# Nanobody replacements against a molybdopterin synthase subunit

Target, the bacterial molybdopterin synthase catalytic subunit: MIAEITRAKIDGWRFDLRAHPQPQAGAEVVFTGVVRDTEGGRRIGALVYEHYEGMAQKELEKLALGAAERFGILDLRCVHRVGVIPVHEAAIVVLVRSKHRAEGFAAASWFMDRLKEVVPIWKTGSREA

Starting nanobody (both chains numbered sequentially, without an antibody scheme): QVQLQESGGGLVQAGGSLRLSCAASGSTLSTNALGWYRQAPGKEREFVAAILINGNTYYADSVKGRFTISRDNAKNTVYLQMNSLKPEDTAVYYCAVHSSDVDRDSYWGQGTQVTVSS

Structure prediction before any mutation:
């Protein structure tokens, strides 16, 4: 598993992104996208994410592999949650492992920017606080 | 500041067609993923169609084969062609700039009513 989409809670590294050892890594960069208590200037209790089933998984994996090739990192693994995601819970966790930190940060940032452009995962609304 | 304005809604008989338009200002559509959503009374807003920056299109199962999303970047406008309309398509339709980022706000239009009578 290089990328996964799930409705389950993903906080606390439940999906064990480090299950595949990477002994060459000198750096790990972890990004956690956490639901904030506001959206569009309004207080909320949850965000709602949906995805285009099948294709979202495929495009997310393609993007993860593309980040590894583009930046020369060792790997990028991620899990994205969909459905109703309460405030303070994680919507996405990304693990980048690289020999040195510079390419790790660059890959993580690029991956997140590109995700919104090419992967069919999106917010469909929010819930009141 | 992005502003979205929907138009083209109205009352139509079942089996008929409508074309919705969404004009954007303050942003270019070529640099944003765009979508159409709808909300029927007493129901949650649901996904209808999206067109991503790479040009790929996606549709909810309930509208596949009947609805077509497109965009005209020169006019900064996204369209939803709705054919073979059914009473269950009755809803307020919203245009949105898609954002998957938890740290960015989404931009939504004010909505346009579509009513399909039997």
């Amino acid at each position: 598993m290089i990328a996964e989409i799930t409705r389950a809670k993903i906080d606390g590294w439940r999906f064990d992104l480090r299950a595949h050892p990477q002994p060459q890594a000198g750096a790990e960069v972890v990004f956690t996208g956490v639901v904030r208590d506001t959206e569009g200037g309004r207080r909320i209790g949850a965000l709602v994410y949906e995805h285009y089933e099948g294709m979202a998984q495929k495009e997310l994996e393609k993007l993860a592999l593309g980040a590894a090739e583009r930046f020369g990192i060792l790997d990028l693994r991620c899990v994205h949650r969909v459905g109703v995601i309460p405030v303070h819970e994680a919507a996405i966790v990304v693990l980048v492992r690289s020999k040195h930190r510079a390419e790790g940060f660059a890959a993580a940032s690029w991956f997140m920017d590109r995700l919104k452009e090419v992967v069919p995962i999106w917010k469909t609304g929010s819930r009141e606080a | 500041q992005v502003q979205l304005q929907e138009s083209g809604g109205g009352l139509v008989q079942a089996g008929g067609s409508l074309r919705l338009s969404c004009a954007a200002s303050g942003s270019t559509l070529s640099t944003n993923a765009l979508g159409w959503y709808r909300q029927a009374p007493g129901k949650e807003r649901e996904f209808v169609a999206a067109i991503l920056i790479n040009g790929n299109t996606y549709y909810a199962d309930s509208v596949k084969g009947r609805f077509t999303i497109s965009r005209d970047n020169a006019k900064n406008t996204v369209y939803l062609q709705m054919n073979s309309l059914k009473p269950e398509d009755t809803a307020v339709y919203y245009c949105a700039v898609h954002s998957s980022d938890v740290d960015r706000d989404s931009y939504w239009g004010q909505g346009t009513q579509v009513t399909v009578s039997s």

Every structure here is predicted, and every verdict on binding is computed from those structures rather than measured.

## Where CDR2 and CDR3 meet the target

Should a candidate with N54L and S100R bind worse than the parent, the best design so far?

Result: Yes, it is predicted to bind far worse. In the parent, CDR2's Asn54 grazes the target's Glu117 and Val118, while CDR3's Ser100 makes a backbone hydrogen bond to target Tyr49 and rests against Lys116. The candidate has no reliable pose. A long, positive arginine beside that lysine may be unwelcome, but either replacement could be responsible.

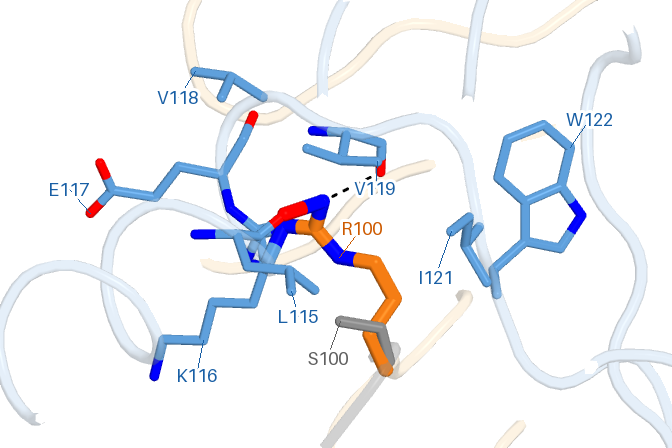
S100R near target Leu115 through Val119, Ile121 and Trp122, with the old side chain gray, the new one orange and target residues blue. Dashes in these pictures mark polar contacts in a single prediction; the text goes by what most predictions agree on, which may be fewer bonds.

Would N54G alone be a step backward?

Result: Yes, predicted binding worsens, and the complex cannot be modelled with confidence. Asn54's light contacts hardly explain this. Glycine's flexibility may unsettle CDR2.

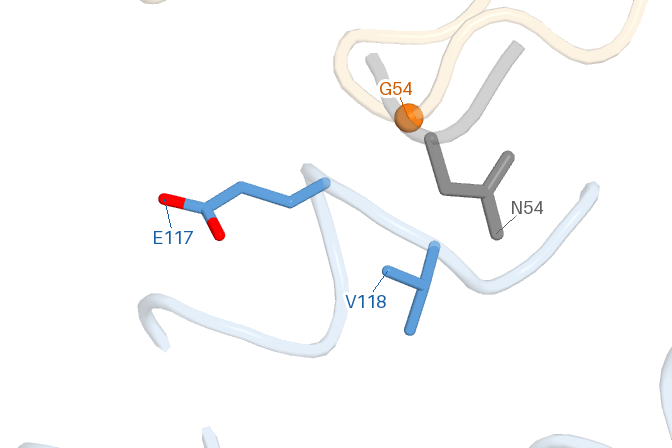
N54G beside target Glu117 and Val118.

Would a candidate with S99A and R104D be preferred over the parent?

Result: Yes, it is expected to bind better and becomes the parent. The binder's Arg104 placed a positive charge near target Lys116. Asp104 forms a salt bridge there and keeps the backbone hydrogen bond to target Lys123. Ala99 only brushes Lys123, where Ser99 had a backbone hydrogen bond. Turning repulsion into attraction is the likely benefit, though neither replacement is tested alone.

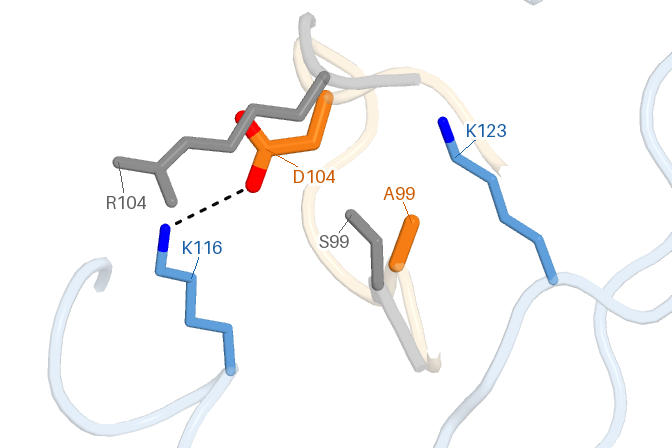
R104D and S99A with target Lys116 and Lys123.

Would ordering Y58G with Y59K give a better binder?

Result: No, a far worse one is predicted, with no dependable pose. CDR2's Tyr58 lies against the target's Tyr52, Met55 and Pro120, whereas its Tyr59 scarcely reaches target Tyr52. Stripping the ring from that hydrophobic patch is a plausible cause, but the added lysine may contribute.

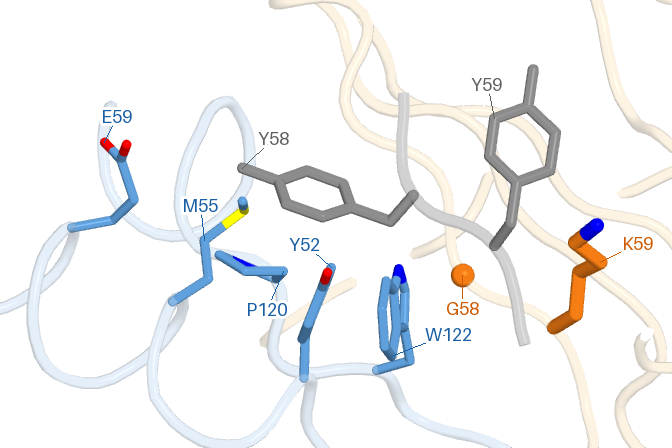
Y58G and Y59K near target Tyr52, Met55, Glu59, Pro120 and Trp122.

## Along CDR3 and the edge of CDR2

Should D104S with S106N bind worse than the parent?

Result: Yes, the prediction is worse. Ser104 retains the backbone hydrogen bond to target Lys123 but gives up the salt bridge to Lys116. The binder's Ser106 hydrogen-bonded to target Glu39; Asn106 instead leans on Lys123 and bonds to its backbone. New packing between binder Asp105 and Glu39 apparently cannot offset these losses.

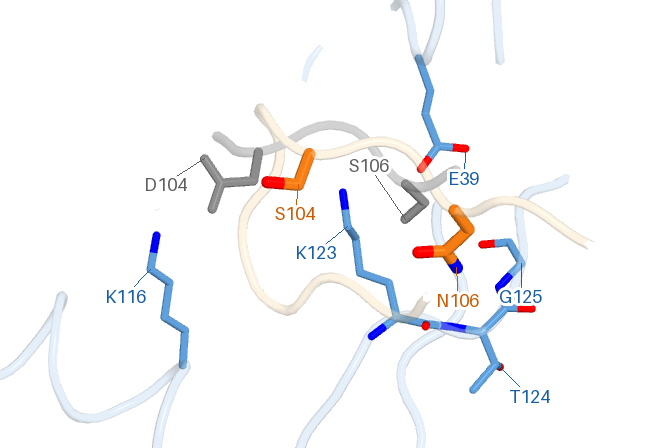
S106N and D104S with target Glu39, Lys116, Lys123 and Thr124.

Would N54Y with D101G be a step backward?

Result: Yes, a large one in the prediction, leaving the pose uncertain. In this parent, Asn54 sits against target Val118 and Asp101 makes a backbone hydrogen bond to target Lys123. Tyrosine may fit CDR2 poorly, or glycine may loosen CDR3; the pair cannot distinguish these explanations.

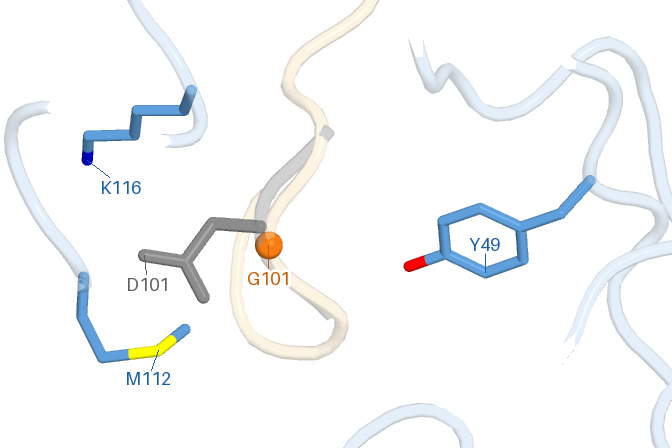
D101G near target Tyr49, Met112 and Lys116.

Would V102G with S106N be preferred over the parent?

Result: No, the parent is expected to bind far better. Its Val102 nestles against the target's Gly33, Val34, Val35 and Ala91, and its Ser106 bonds to Glu39. The candidate finds no convincing pose. Glycine probably leaves a hydrophobic pocket empty, although S106N may share the blame.

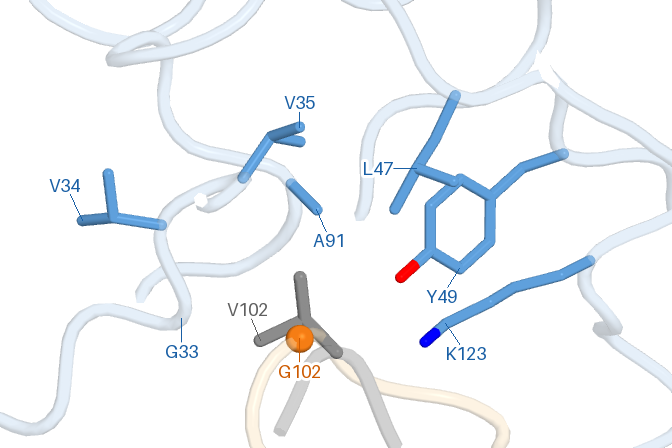
V102G among target Gly33, Val34, Val35, Tyr49 and Ala91.

Would ordering L52D with S106N give a better binder?

Result: No, the computed outcome is far worse, without a trustworthy pose. CDR2's Leu52 covers target Val118 and Pro120, a nonpolar surface where aspartate would be costly to bury. Ser106, partner to target Glu39, also changes, so the causes remain entangled.

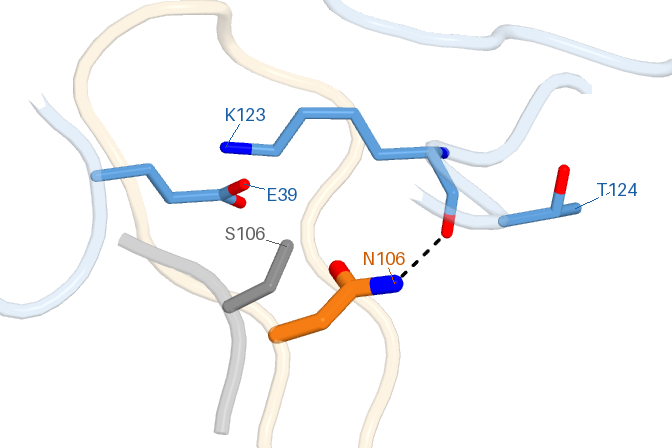
S106N near target Glu39, Lys123 and Thr124.

## The middle of CDR3

Should D101N with D103E bind worse than the parent?

Result: No, it is predicted to bind better, and both replacements carry forward. Asn101 keeps the backbone hydrogen bond to target Lys123 and adds packing against Lys116. Glu103 preserves Asp103's backbone hydrogen bond to target Arg36. The binder's Val102 trades contact with target Val35 for Tyr49. The loop may sit more snugly, but the credit cannot be divided.

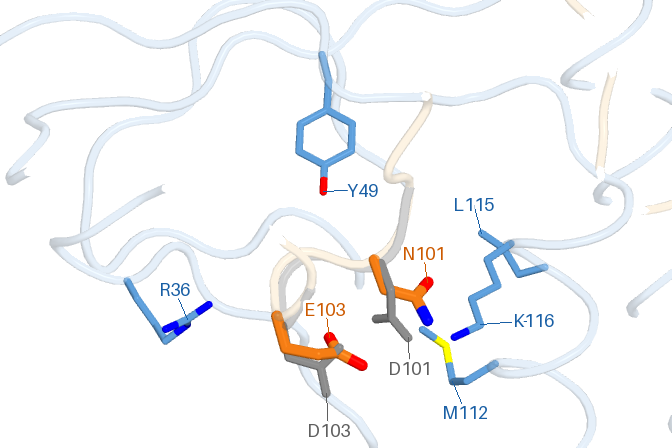
D101N and D103E with target Arg36, Tyr49, Met112 and Lys116.

Would S100G be a step backward?

Result: No, in the prediction it is more like standing still, and the parent stays. Gly100 loses serine's backbone hydrogen bond to target Tyr49 and its packing on Lys116, leaving only faint contacts. Binder Val102 shifts from Tyr49 toward target Val35 and Ala91, which may compensate.

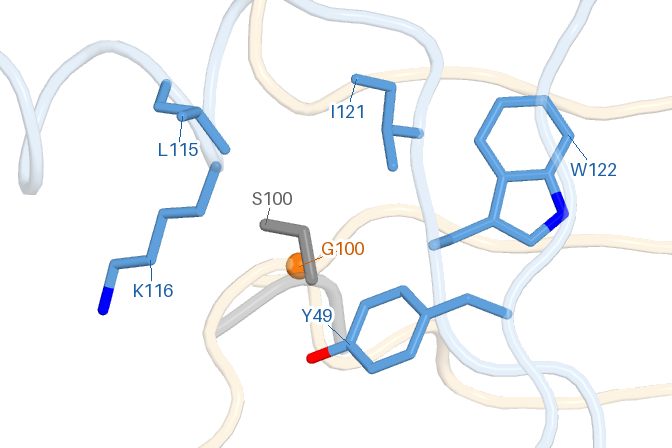
S100G near target Tyr49, Lys116, Ile121 and Trp122.

Would S100G with E103R be preferred over the parent?

Result: No, the parent is predicted to bind far better, and the candidate's pose is unresolved. Since S100G alone changes little, suspicion falls on E103R, at least in this combination. The binder's Glu103 makes a backbone hydrogen bond to target Arg36, so an arginine here could bring two positive charges together.

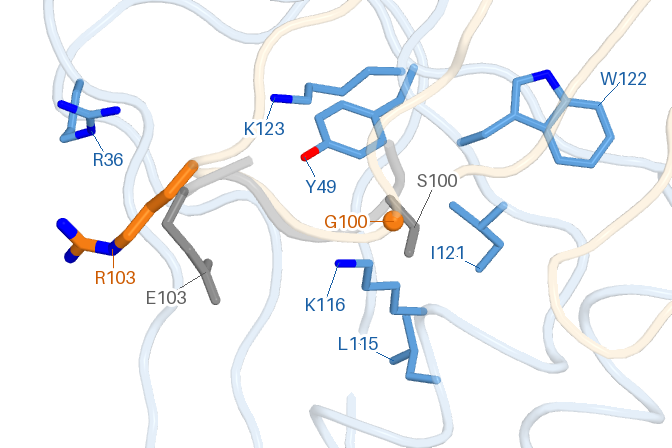
S100G and E103R with target Arg36, Tyr49, Lys116 and Lys123.

## Around the target's Trp122 and Lys123

Would ordering H98Q give a better binder?

Result: Yes, a better one is predicted, and it becomes the parent. At the start of CDR3, histidine and glutamine both rest on target Trp122. The contacts do not explain the gain; a flexible side chain may simply fit the tryptophan better.

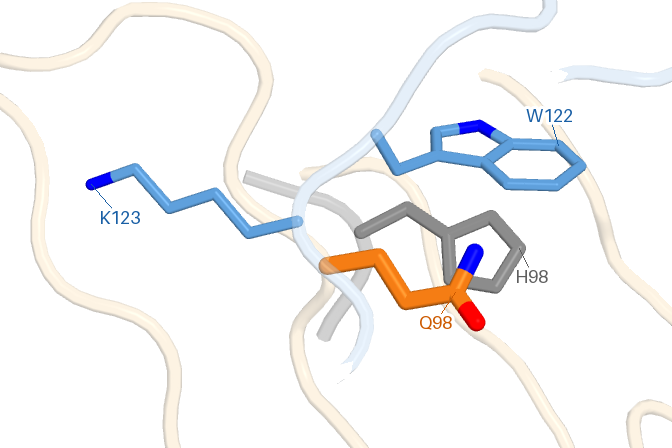
H98Q beside target Trp122 and Lys123.

Should V102D bind worse than the parent?

Result: Yes, it is expected to bind worse. Asp102 forms a salt bridge with target Arg36, but abandons valine's packing on Gly33, Val34 and Tyr49 and its backbone hydrogen bonds to Tyr49 and Lys123. Binder Ser100 also loses its hold on target Tyr49 and Lys116. The new charge pair seems a poor exchange for a well-seated loop.

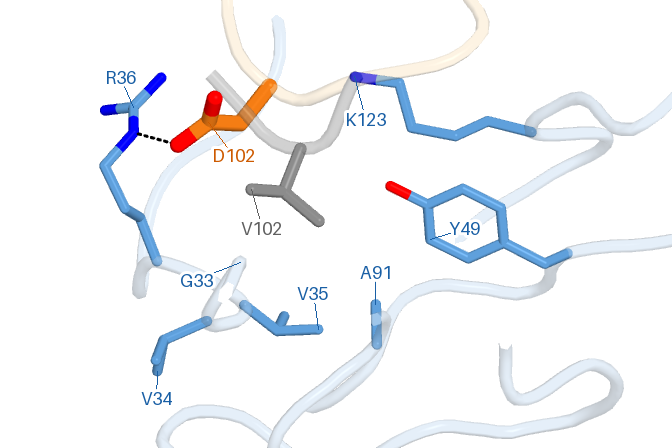
V102D near target Gly33, Val34, Arg36, Tyr49 and Lys123.

Would L52F be a step backward?

Result: Yes, modelled binding worsens. Phe52 keeps leucine's contacts with target Val118, Val119, Pro120 and Trp122, and adds Glu117. Some contacts appear elsewhere, but binder Arg45, Phe47 and Ala50 lose theirs with target Thr124, Tyr52 and Trp122, respectively. The larger ring may nudge the nanobody out of position.

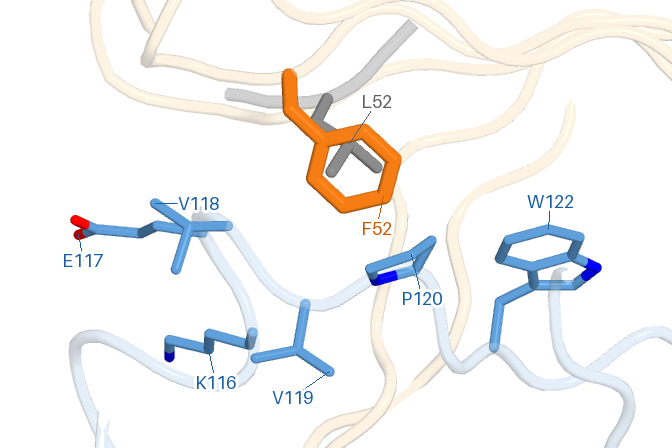
L52F against target Lys116 through Pro120 and Trp122.

Would A33N with N101V be preferred over the parent?

Result: Yes, it is predicted to bind better, and both replacements are kept. In CDR1, Ala33 had no consistent target contact, whereas Asn33 hydrogen-bonds to the backbone of target Lys116. Val101 gives up asparagine's packing and backbone hydrogen bond, only skimming target Tyr49, Met112, Lys116 and Lys123. The new CDR1 bond could explain the gain, though valine may also suit these partly nonpolar surroundings.

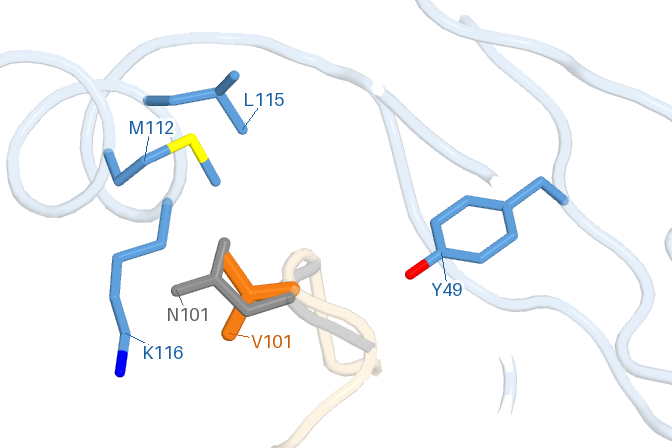
N101V near target Tyr49, Met112, Leu115 and Lys116.

Would ordering A99L give a better binder?

Result: No, a worse one is expected. In these models, both Ala99 and Leu99 touch target Lys123 and pair with its backbone. The binder's framework rearranges: Glu44 gains a salt bridge to target Arg127 and Tyr37 swaps its hydrogen bond from target Trp122 to Lys123, while Arg45 and Phe47 lose target Thr124 and Tyr52. The extra bulk may disturb how the framework sits.

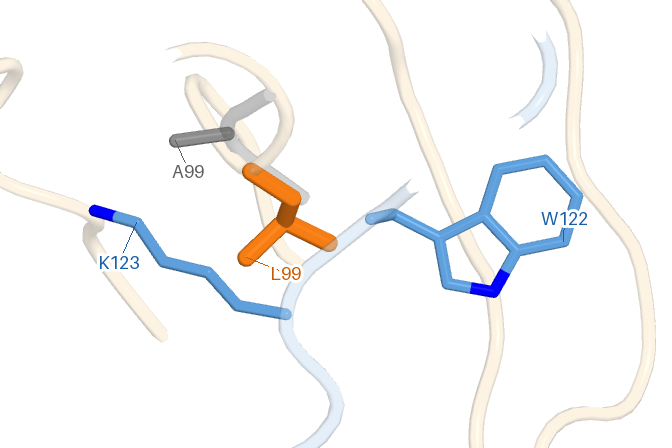
A99L beside target Trp122 and Lys123.

Should Q98L bind worse than the parent?

Result: No, it is predicted to bind better and is carried forward. Leu98 lies on target Trp122 as glutamine did, and its nonpolar surface plausibly suits the ring better than either polar predecessor. Binder Tyr37, Asp105 and Ser106 gain contacts with target Glu50, Glu39 and Lys123, respectively, although Ala99 loses its packing on Lys123.

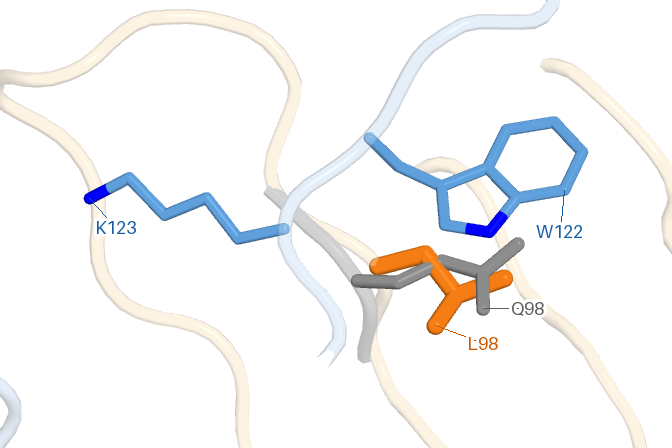
Q98L beside target Trp122 and Lys123.

## What the target wants

This last candidate is the overall best. It combines A33N, H98L, S99A, D101V, D103E and R104D, has a confidently modelled interface, and is predicted to bind far better than the starting nanobody.

Final sequence: QVQLQESGGGLVQAGGSLRLSCAASGSTLSTNNLGWYRQAPGKEREFVAAILINGNTYYADSVKGRFTISRDNAKNTVYLQMNSLKPEDTAVYYCAVLASVVEDDSYWGQGTQVTVSS

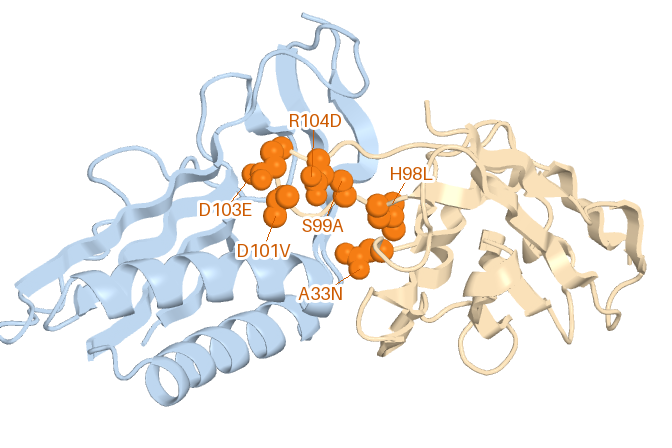
The final complex, with the target pale blue, the binder pale orange and side chains that differ from the start as orange spheres.

The predictions favor nonpolar side chains of the right size at several binder positions: Leu98 on target Trp122, Leu52 on Val118 through Pro120, Tyr58 on Tyr52, Met55 and Pro120, and Val102 against Gly33, Val34 and Tyr49. Framework residues Tyr37, Arg45, Phe47 and Trp108 support them, and CDR3 is anchored by backbone hydrogen bonds, especially to target Lys123.

They also favor acidic residues at binder positions 104 and 103, near target Lys116 and Arg36, and a small residue at 99. Asn33 reaches the backbone of Lys116, and Asn54 and Ser106 are best retained. Position 101 accepts asparagine or valine, and position 100 serine or glycine. Several of these preferences rest on paired replacements and are correspondingly less certain.

The predictions disfavor positive charge in the middle of CDR3, aspartate in place of Leu52 or Val102, glycine at 54, 58 or 102, and extra bulk at 52 or 99.